A glutamate on a surface helix was the most distinctive residue of this site. It belongs to the target, pyridoxamine 5-phosphate oxidase from Actinomycetes, and the starting binder, a nanobody, met it with both a backbone and a side-chain hydrogen bond. The structures and the changes in binding reported here are all computed predictions; none was measured.

Target sequence: MALTLQERQEFLAQPHIGALAVAVGSDRAPLNVPIWYQYSPGGELWVTTGAESRKVRALEGAGRFSLMVQTVEPRVRYVTAEGAVLRIEPATEAMLHEMAARYLPADKVEPYLKFAESLGPQVAVFMRPEQWLSADMGAA

Starting binder sequence: EVQLVESGGGLVQAGESLRLSCAASGSTSNILKDGWYRQPPGKQREGVAAIGVTGYKEYAESVKGRFAISKANAKNTVYLQMNSLRPEDTAVYYCKVRRGATDYWGQGTQVTVSS

Residues are numbered sequentially along each chain. The glutamate is the target's Glu60. Around it lay the target's Arg57 on the same helix, the backbone of Gly61 and Ala62 at the helix end, and a nonpolar patch formed by Val85 and Ile88. The binder's first loop placed Asn30 against the target's Leu86 and Leu32 on the nonpolar patch. Its second loop set Val53 and Thr54 at Glu60 and Tyr56 on Arg57. Its third loop reached the Gly61 and Ala62 backbone through Arg98. Each mutant below was compared with the parent sequence, meaning the best design up to that point.

### Mutant A101W

A101W was a large predicted loss for binding. The binder's Ala101, in the third loop, had made only slight contact with the target's Gly63, Arg64 and Ala84. With tryptophan there, the model no longer settled on a reliable placement, so no new contacts could be read. Tryptophan is far bulkier than alanine, and the likely reason is that this close-fitting spot had no room for it. The parent sequence was unchanged.

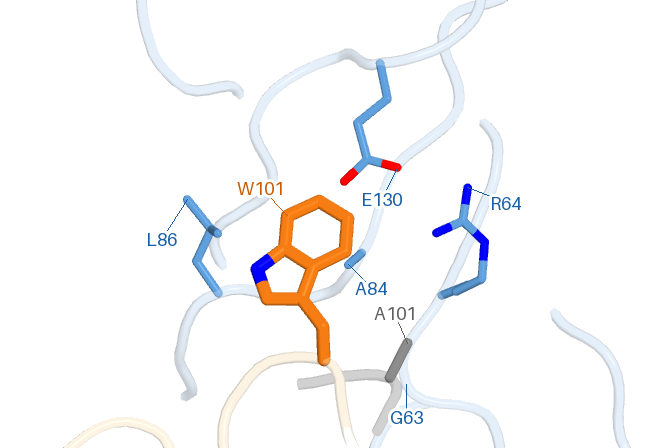
A101W laid onto the parent pose, with the old side chain in gray, the new one in orange and the target's Gly63, Arg64 and Ala84 among the residues in blue. Throughout, dashed lines are the polar contacts of just the one model drawn; a bond that most other predictions lack is treated as absent in the text.

### Mutant N30R

Basically, N30R pushed predicted binding downward, by a plain margin. In the parent sequence, the side chain of the binder's Asn30 hydrogen-bonded to the backbone of the target's Leu86 and also packed against that residue. The arginine mutant had no pose firm enough to show what replaced these contacts. Arginine is longer and charged, and it probably could not stand in for the compact, neutral amide. The parent sequence stayed in place.

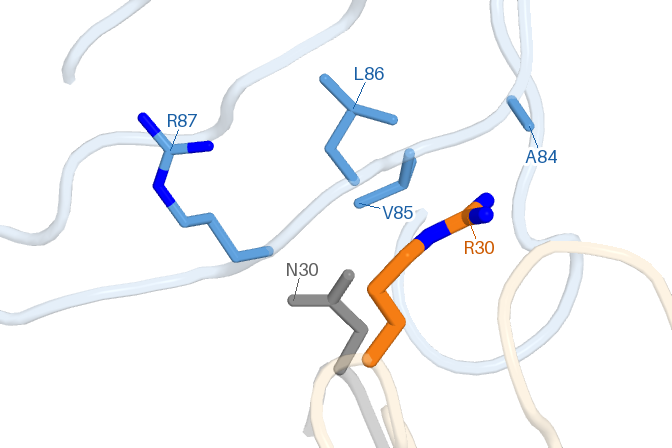
N30R beside the target's Val85, Leu86 and Arg87.

### Mutant T54S

Introducing T54S into the binder kept its predicted affinity for the target about where it was. The binder's Thr54 had used its side chain to hydrogen-bond with the target's Arg57 and Glu60, and its backbone to make a further bond to Glu60. Ser54 kept both links to Glu60 but not the one to Arg57, while the binder's Asn30 gained a hydrogen bond to the backbone of the target's Val85. Serine retains the hydroxyl group of threonine, which probably explains why so little changed. The mutation was not carried forward.

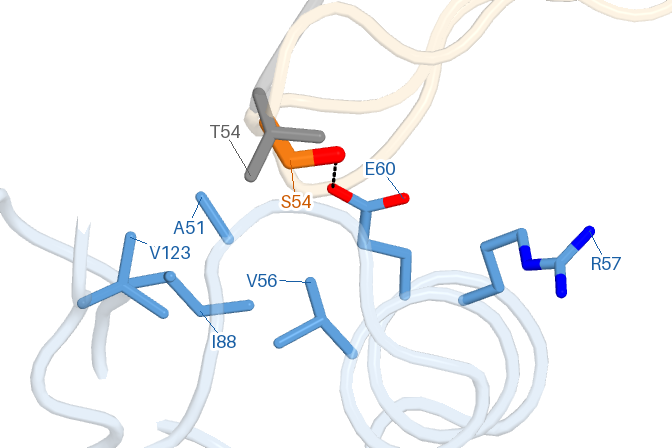
T54S facing the target's Arg57 and Glu60.

### Mutant V53L + A101Y

For V53L + A101Y, the model expected binding to fall sharply. The binder's Val53 had bonded to the target's Glu60 through its backbone and packed on Glu60 and Ile88, while Ala101 sat lightly against Gly63, Arg64 and Ala84. Neither new side chain could be placed with confidence. Tyrosine, like the tryptophan tried earlier, is much larger than alanine, so crowding at position 101 may have contributed. The share of V53L cannot be separated. The parent sequence did not change.

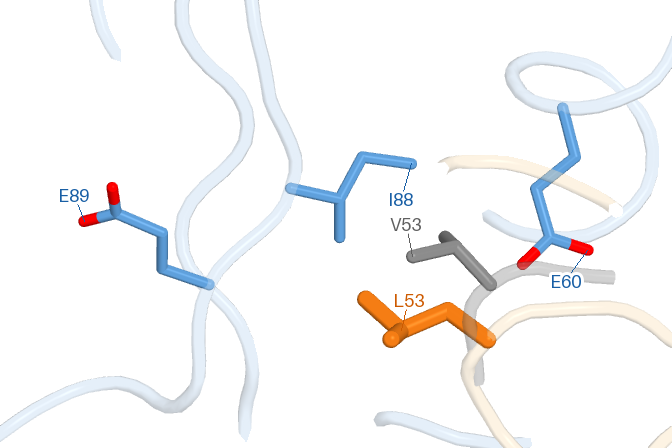
V53L near the target's Glu60 and Ile88.

### Mutant S29A + Y56H

Should the binder carry S29A + Y56H, its affinity for the target was predicted to rise, by a plain margin. The binder's Ser29, in the first loop, had no steady contact with the target, and neither did Ala29. In the second loop, Tyr56 had packed on the target's Arg57, and His56 did the same. The listed contacts therefore do not explain the gain, and the pair cannot be split. Both mutations were carried into the new parent sequence.

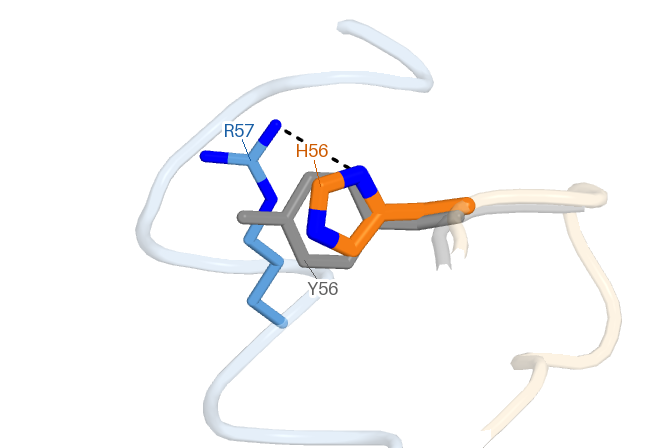
Y56H against the target's Arg57.

### Mutant N30T + R98S

N30T + R98S was a large predicted loss for binding. In the new parent sequence, the binder's Asn30 bonded to the backbone of the target's Leu86 and packed on Leu86 and Arg87. The side chain of the binder's Arg98 bonded to the backbone of Gly61 and Ala62. None of this could be confirmed in the mutant, whose pose was uncertain. Serine is much shorter than arginine and may not have reached the helix end, although the loss cannot be assigned to either mutation alone. Neither was kept.

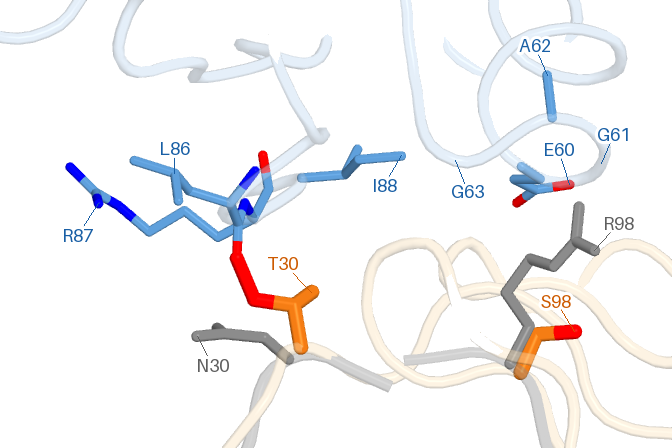
N30T + R98S, with the target's Leu86 and Arg87 near one mutation and Gly61 and Ala62 near the other.

### Mutant L32F

Basically, L32F pushed predicted binding steeply downward. The binder's Leu32 had packed on the target's Val85 and Ile88, a nonpolar side chain on a nonpolar patch. Phenylalanine is nonpolar too, yet the model found no dependable pose for it. Its larger, flat ring probably did not fit the space that leucine had filled. Leu32 remained in the parent sequence.

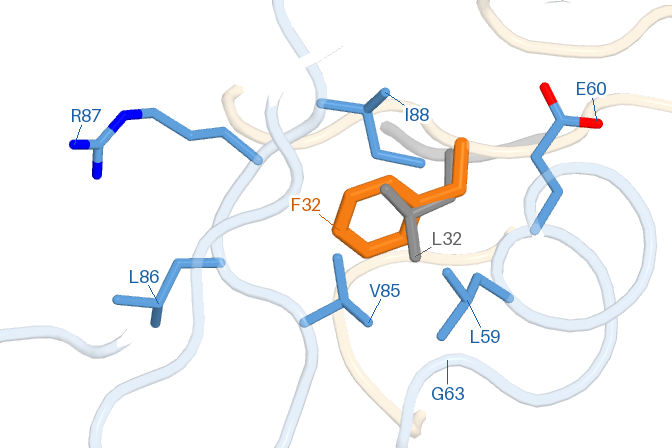
L32F at the target's Val85 and Ile88.

### Mutant H56W + A101V

Introducing H56W + A101V into the binder greatly lowered its predicted affinity for the target. The binder's His56 had packed on the target's Arg57, and Ala101 on Arg64. Both contacts were lost from view, since the mutant had no trustworthy pose. Valine is only modestly larger than alanine, but added bulk at position 101 may again have been poorly tolerated. How much H56W contributed is unknown. The parent sequence was retained.

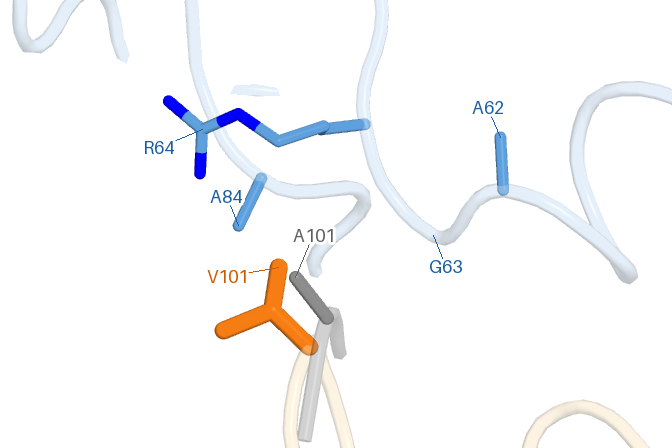
A101V near the target's Gly63, Arg64 and Ala84.

### Mutant K33Q + R98P

For K33Q + R98P, the model expected binding to fall by a large margin. The binder's Lys33, in the first loop, had made slight contact with the target's Glu60 and Gly61, while the side chain of Arg98 held the backbone of Gly61 and Ala62. The mutant's interface could not be resolved. Proline has no side-chain group able to form the hydrogen bonds that arginine made, which may account for part of the loss. The two mutations were not tested apart, and neither was carried forward.

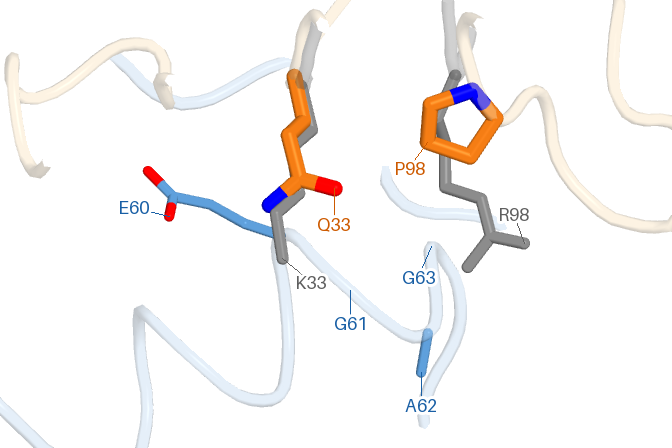
K33Q + R98P laid onto the parent pose, near the target's Glu60, Gly61 and Ala62.

### Mutant L32V + G100V

Should the binder carry L32V + G100V, its affinity for the target was predicted to fall sharply. The binder's Leu32 had covered the target's Val85 and Ile88, and Gly100, in the third loop, had only brushed Gly63 and Val85. No reliable contacts emerged for either valine. Valine is shorter than leucine at position 32 and bulkier than glycine at position 100, so a poorer fit at one or both is plausible. The parent sequence stood.

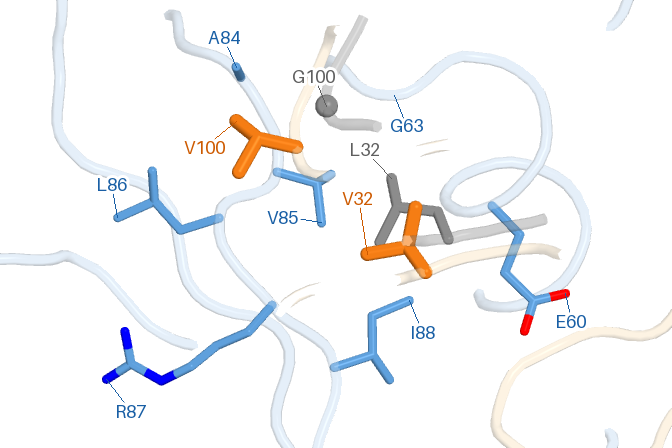
L32V + G100V around the target's Gly63, Val85 and Ile88.

### Mutant K33Y + G100M

K33Y + G100M was a large predicted loss for binding. The binder's Lys33 had lain close to the target's Glu60 and Gly61, and Gly100 close to Gly63 and Val85, all lightly. The mutant gave no settled pose. Both replacements are bulky, and K33Y also removed a positive charge near an acidic residue; the data do not show which change mattered more. Both were dropped.

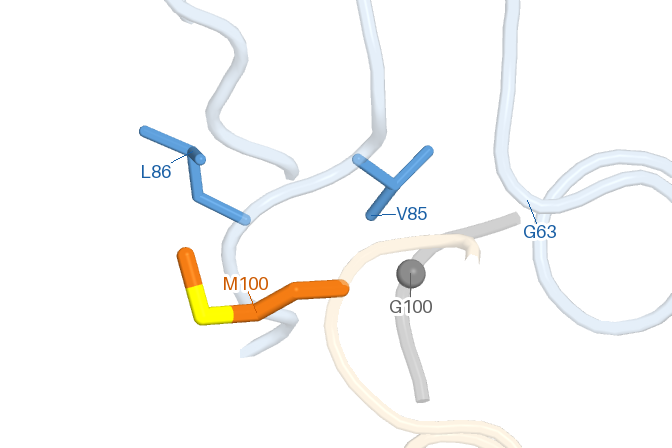
G100M near the target's Gly63, Val85 and Leu86.

### Mutant L32R + V53D

Basically, L32R + V53D pushed predicted binding far downward. The binder's Leu32 had packed on the target's Val85 and Ile88, while Val53 had packed on Glu60 and Ile88 and bonded to Glu60 through its backbone. Neither replacement could be placed with confidence. Each put a charge where a nonpolar side chain had been, and Asp53 would also have brought a negative charge up to the target's Glu60. The pair alone could not show which was worse. The parent sequence was unchanged.

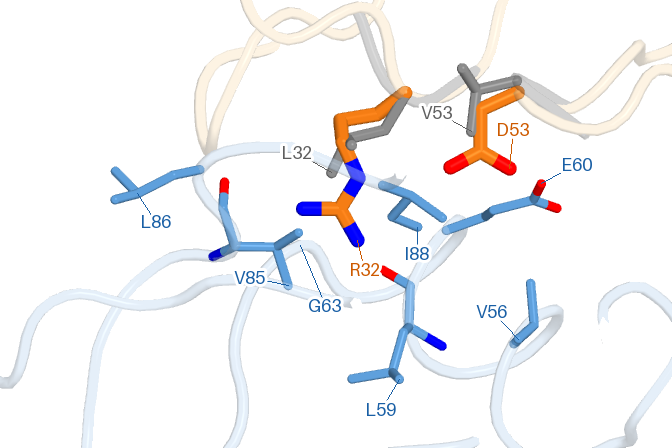
L32R + V53D laid onto the parent pose, near the target's Glu60, Val85 and Ile88.

### Mutant R99K

Introducing R99K into the binder raised its predicted affinity for the target, by a plain margin. The binder's Arg99, in the third loop, had no steady contact with the target, and Lys99 had none either. The mutation kept the positive charge, but the contacts offer no explanation for the gain. R99K joined the parent sequence.

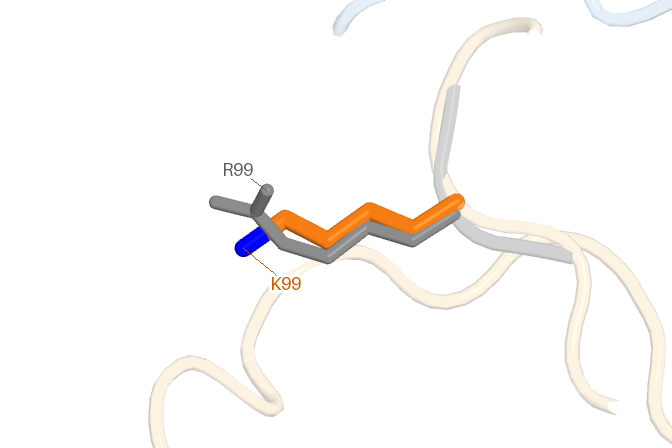
R99K in the binder's third loop, with no target residue close enough to be drawn.

### Mutant K33A

For K33A, the model expected binding to fall, by a plain margin. The binder's Lys33 had lightly touched the target's Glu60 and Gly61; Ala33 kept only a faint contact with Glu60. Nearby, the binder's Arg98 lost its hydrogen bond to the backbone of Ala62, though it now packed on Gly61 and Ala62. Removing a positive charge beside the acidic Glu60 is a plausible cause. Lys33 was kept in the parent sequence.

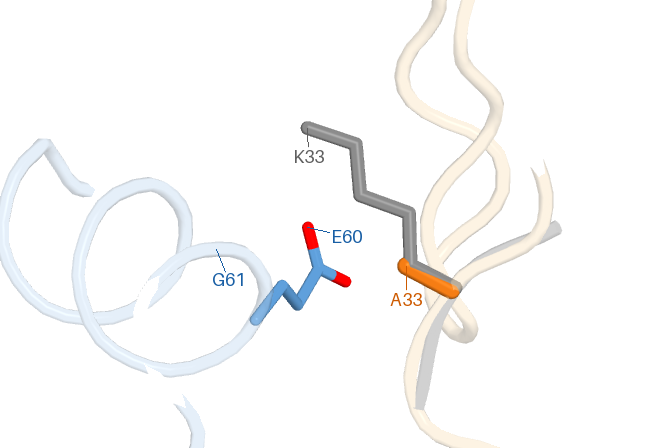
K33A beside the target's Glu60 and Gly61.

### Mutant L32R

Should the binder carry L32R, its affinity for the target was predicted to fall sharply. Here the mutation was tested alone, and it was enough for a large loss without V53D. The binder's Leu32 had packed on the target's Val85 and Ile88, and no dependable pose was found for Arg32. A charged side chain is probably a poor match for that nonpolar patch. The parent sequence stayed as it was.

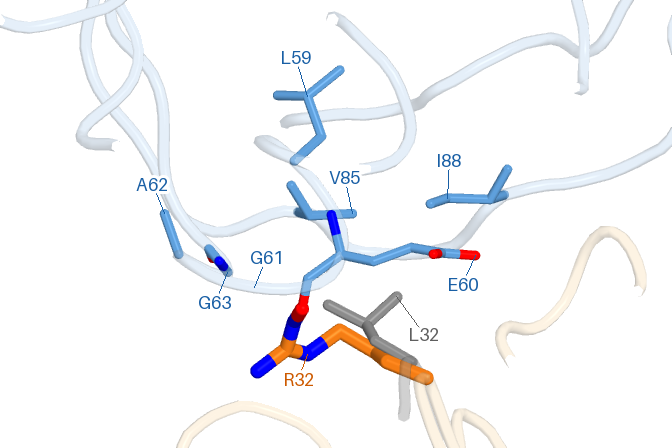
L32R near the target's Val85 and Ile88.

### Mutant D34E + R98K

D34E + R98K was a predicted gain for binding, by a plain margin. The binder's Asp34, in the first loop, had no steady contact with the target, and Glu34 had none. The side chain of Arg98 had bonded to the backbone of the target's Gly61 and Ala62; that of Lys98 kept only the bond to Gly61. Meanwhile, the binder's Lys33 came to pack on Glu60. That added contact may have helped, but neither mutation was isolated. Both entered the parent sequence.

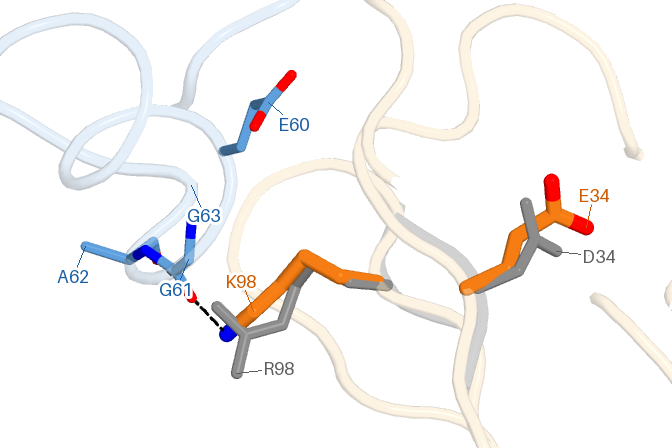
D34E + R98K, with the target's Glu60, Gly61 and Ala62 close by.

### The best design

The best design was this last mutant, which carried S29A + Y56H + R99K + D34E + R98K relative to the start. Its predicted binding was far better than that of the starting binder, and its modelled interface was confident.

Final binder sequence: EVQLVESGGGLVQAGESLRLSCAASGSTANILKEGWYRQPPGKQREGVAAIGVTGHKEYAESVKGRFAISKANAKNTVYLQMNSLRPEDTAVYYCKVKKGATDYWGQGTQVTVSS

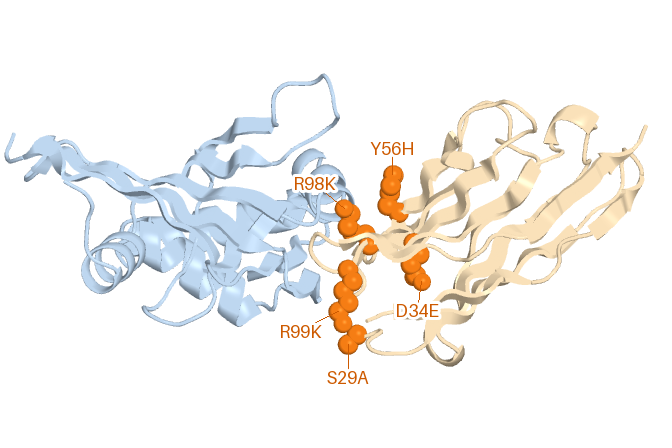
The whole final complex, with the target in pale blue, the binder in pale orange and the side chains that differ from the start as orange spheres.

### What this target wants from a binder

The predictions favored a nonpolar side chain of leucine's size at binder position 32, over the target's Val85 and Ile88. Phenylalanine and arginine each failed there alone; valine failed only alongside G100V. Around the target's Glu60, they favored Lys33, since alanine alone was worse, and a hydroxyl at position 54, where threonine and serine ranked alike. Val53 also served this region, but its replacements were never tested alone.

At position 98, a long, positively charged side chain reaching the backbone at the helix end was favored: arginine and lysine both appeared in good designs, while serine and proline appeared only in failed pairs. Asn30 was preferred to arginine, with threonine less certain. Histidine at position 56 came with a gain, but only together with S29A.

Bulk was best avoided at position 101, where tryptophan failed alone and tyrosine and valine failed in pairs. Gly100 was probably best left alone, though it too was changed only in pairs. Finally, R99K improved the prediction without touching the target, so positions outside the contact surface also merit testing.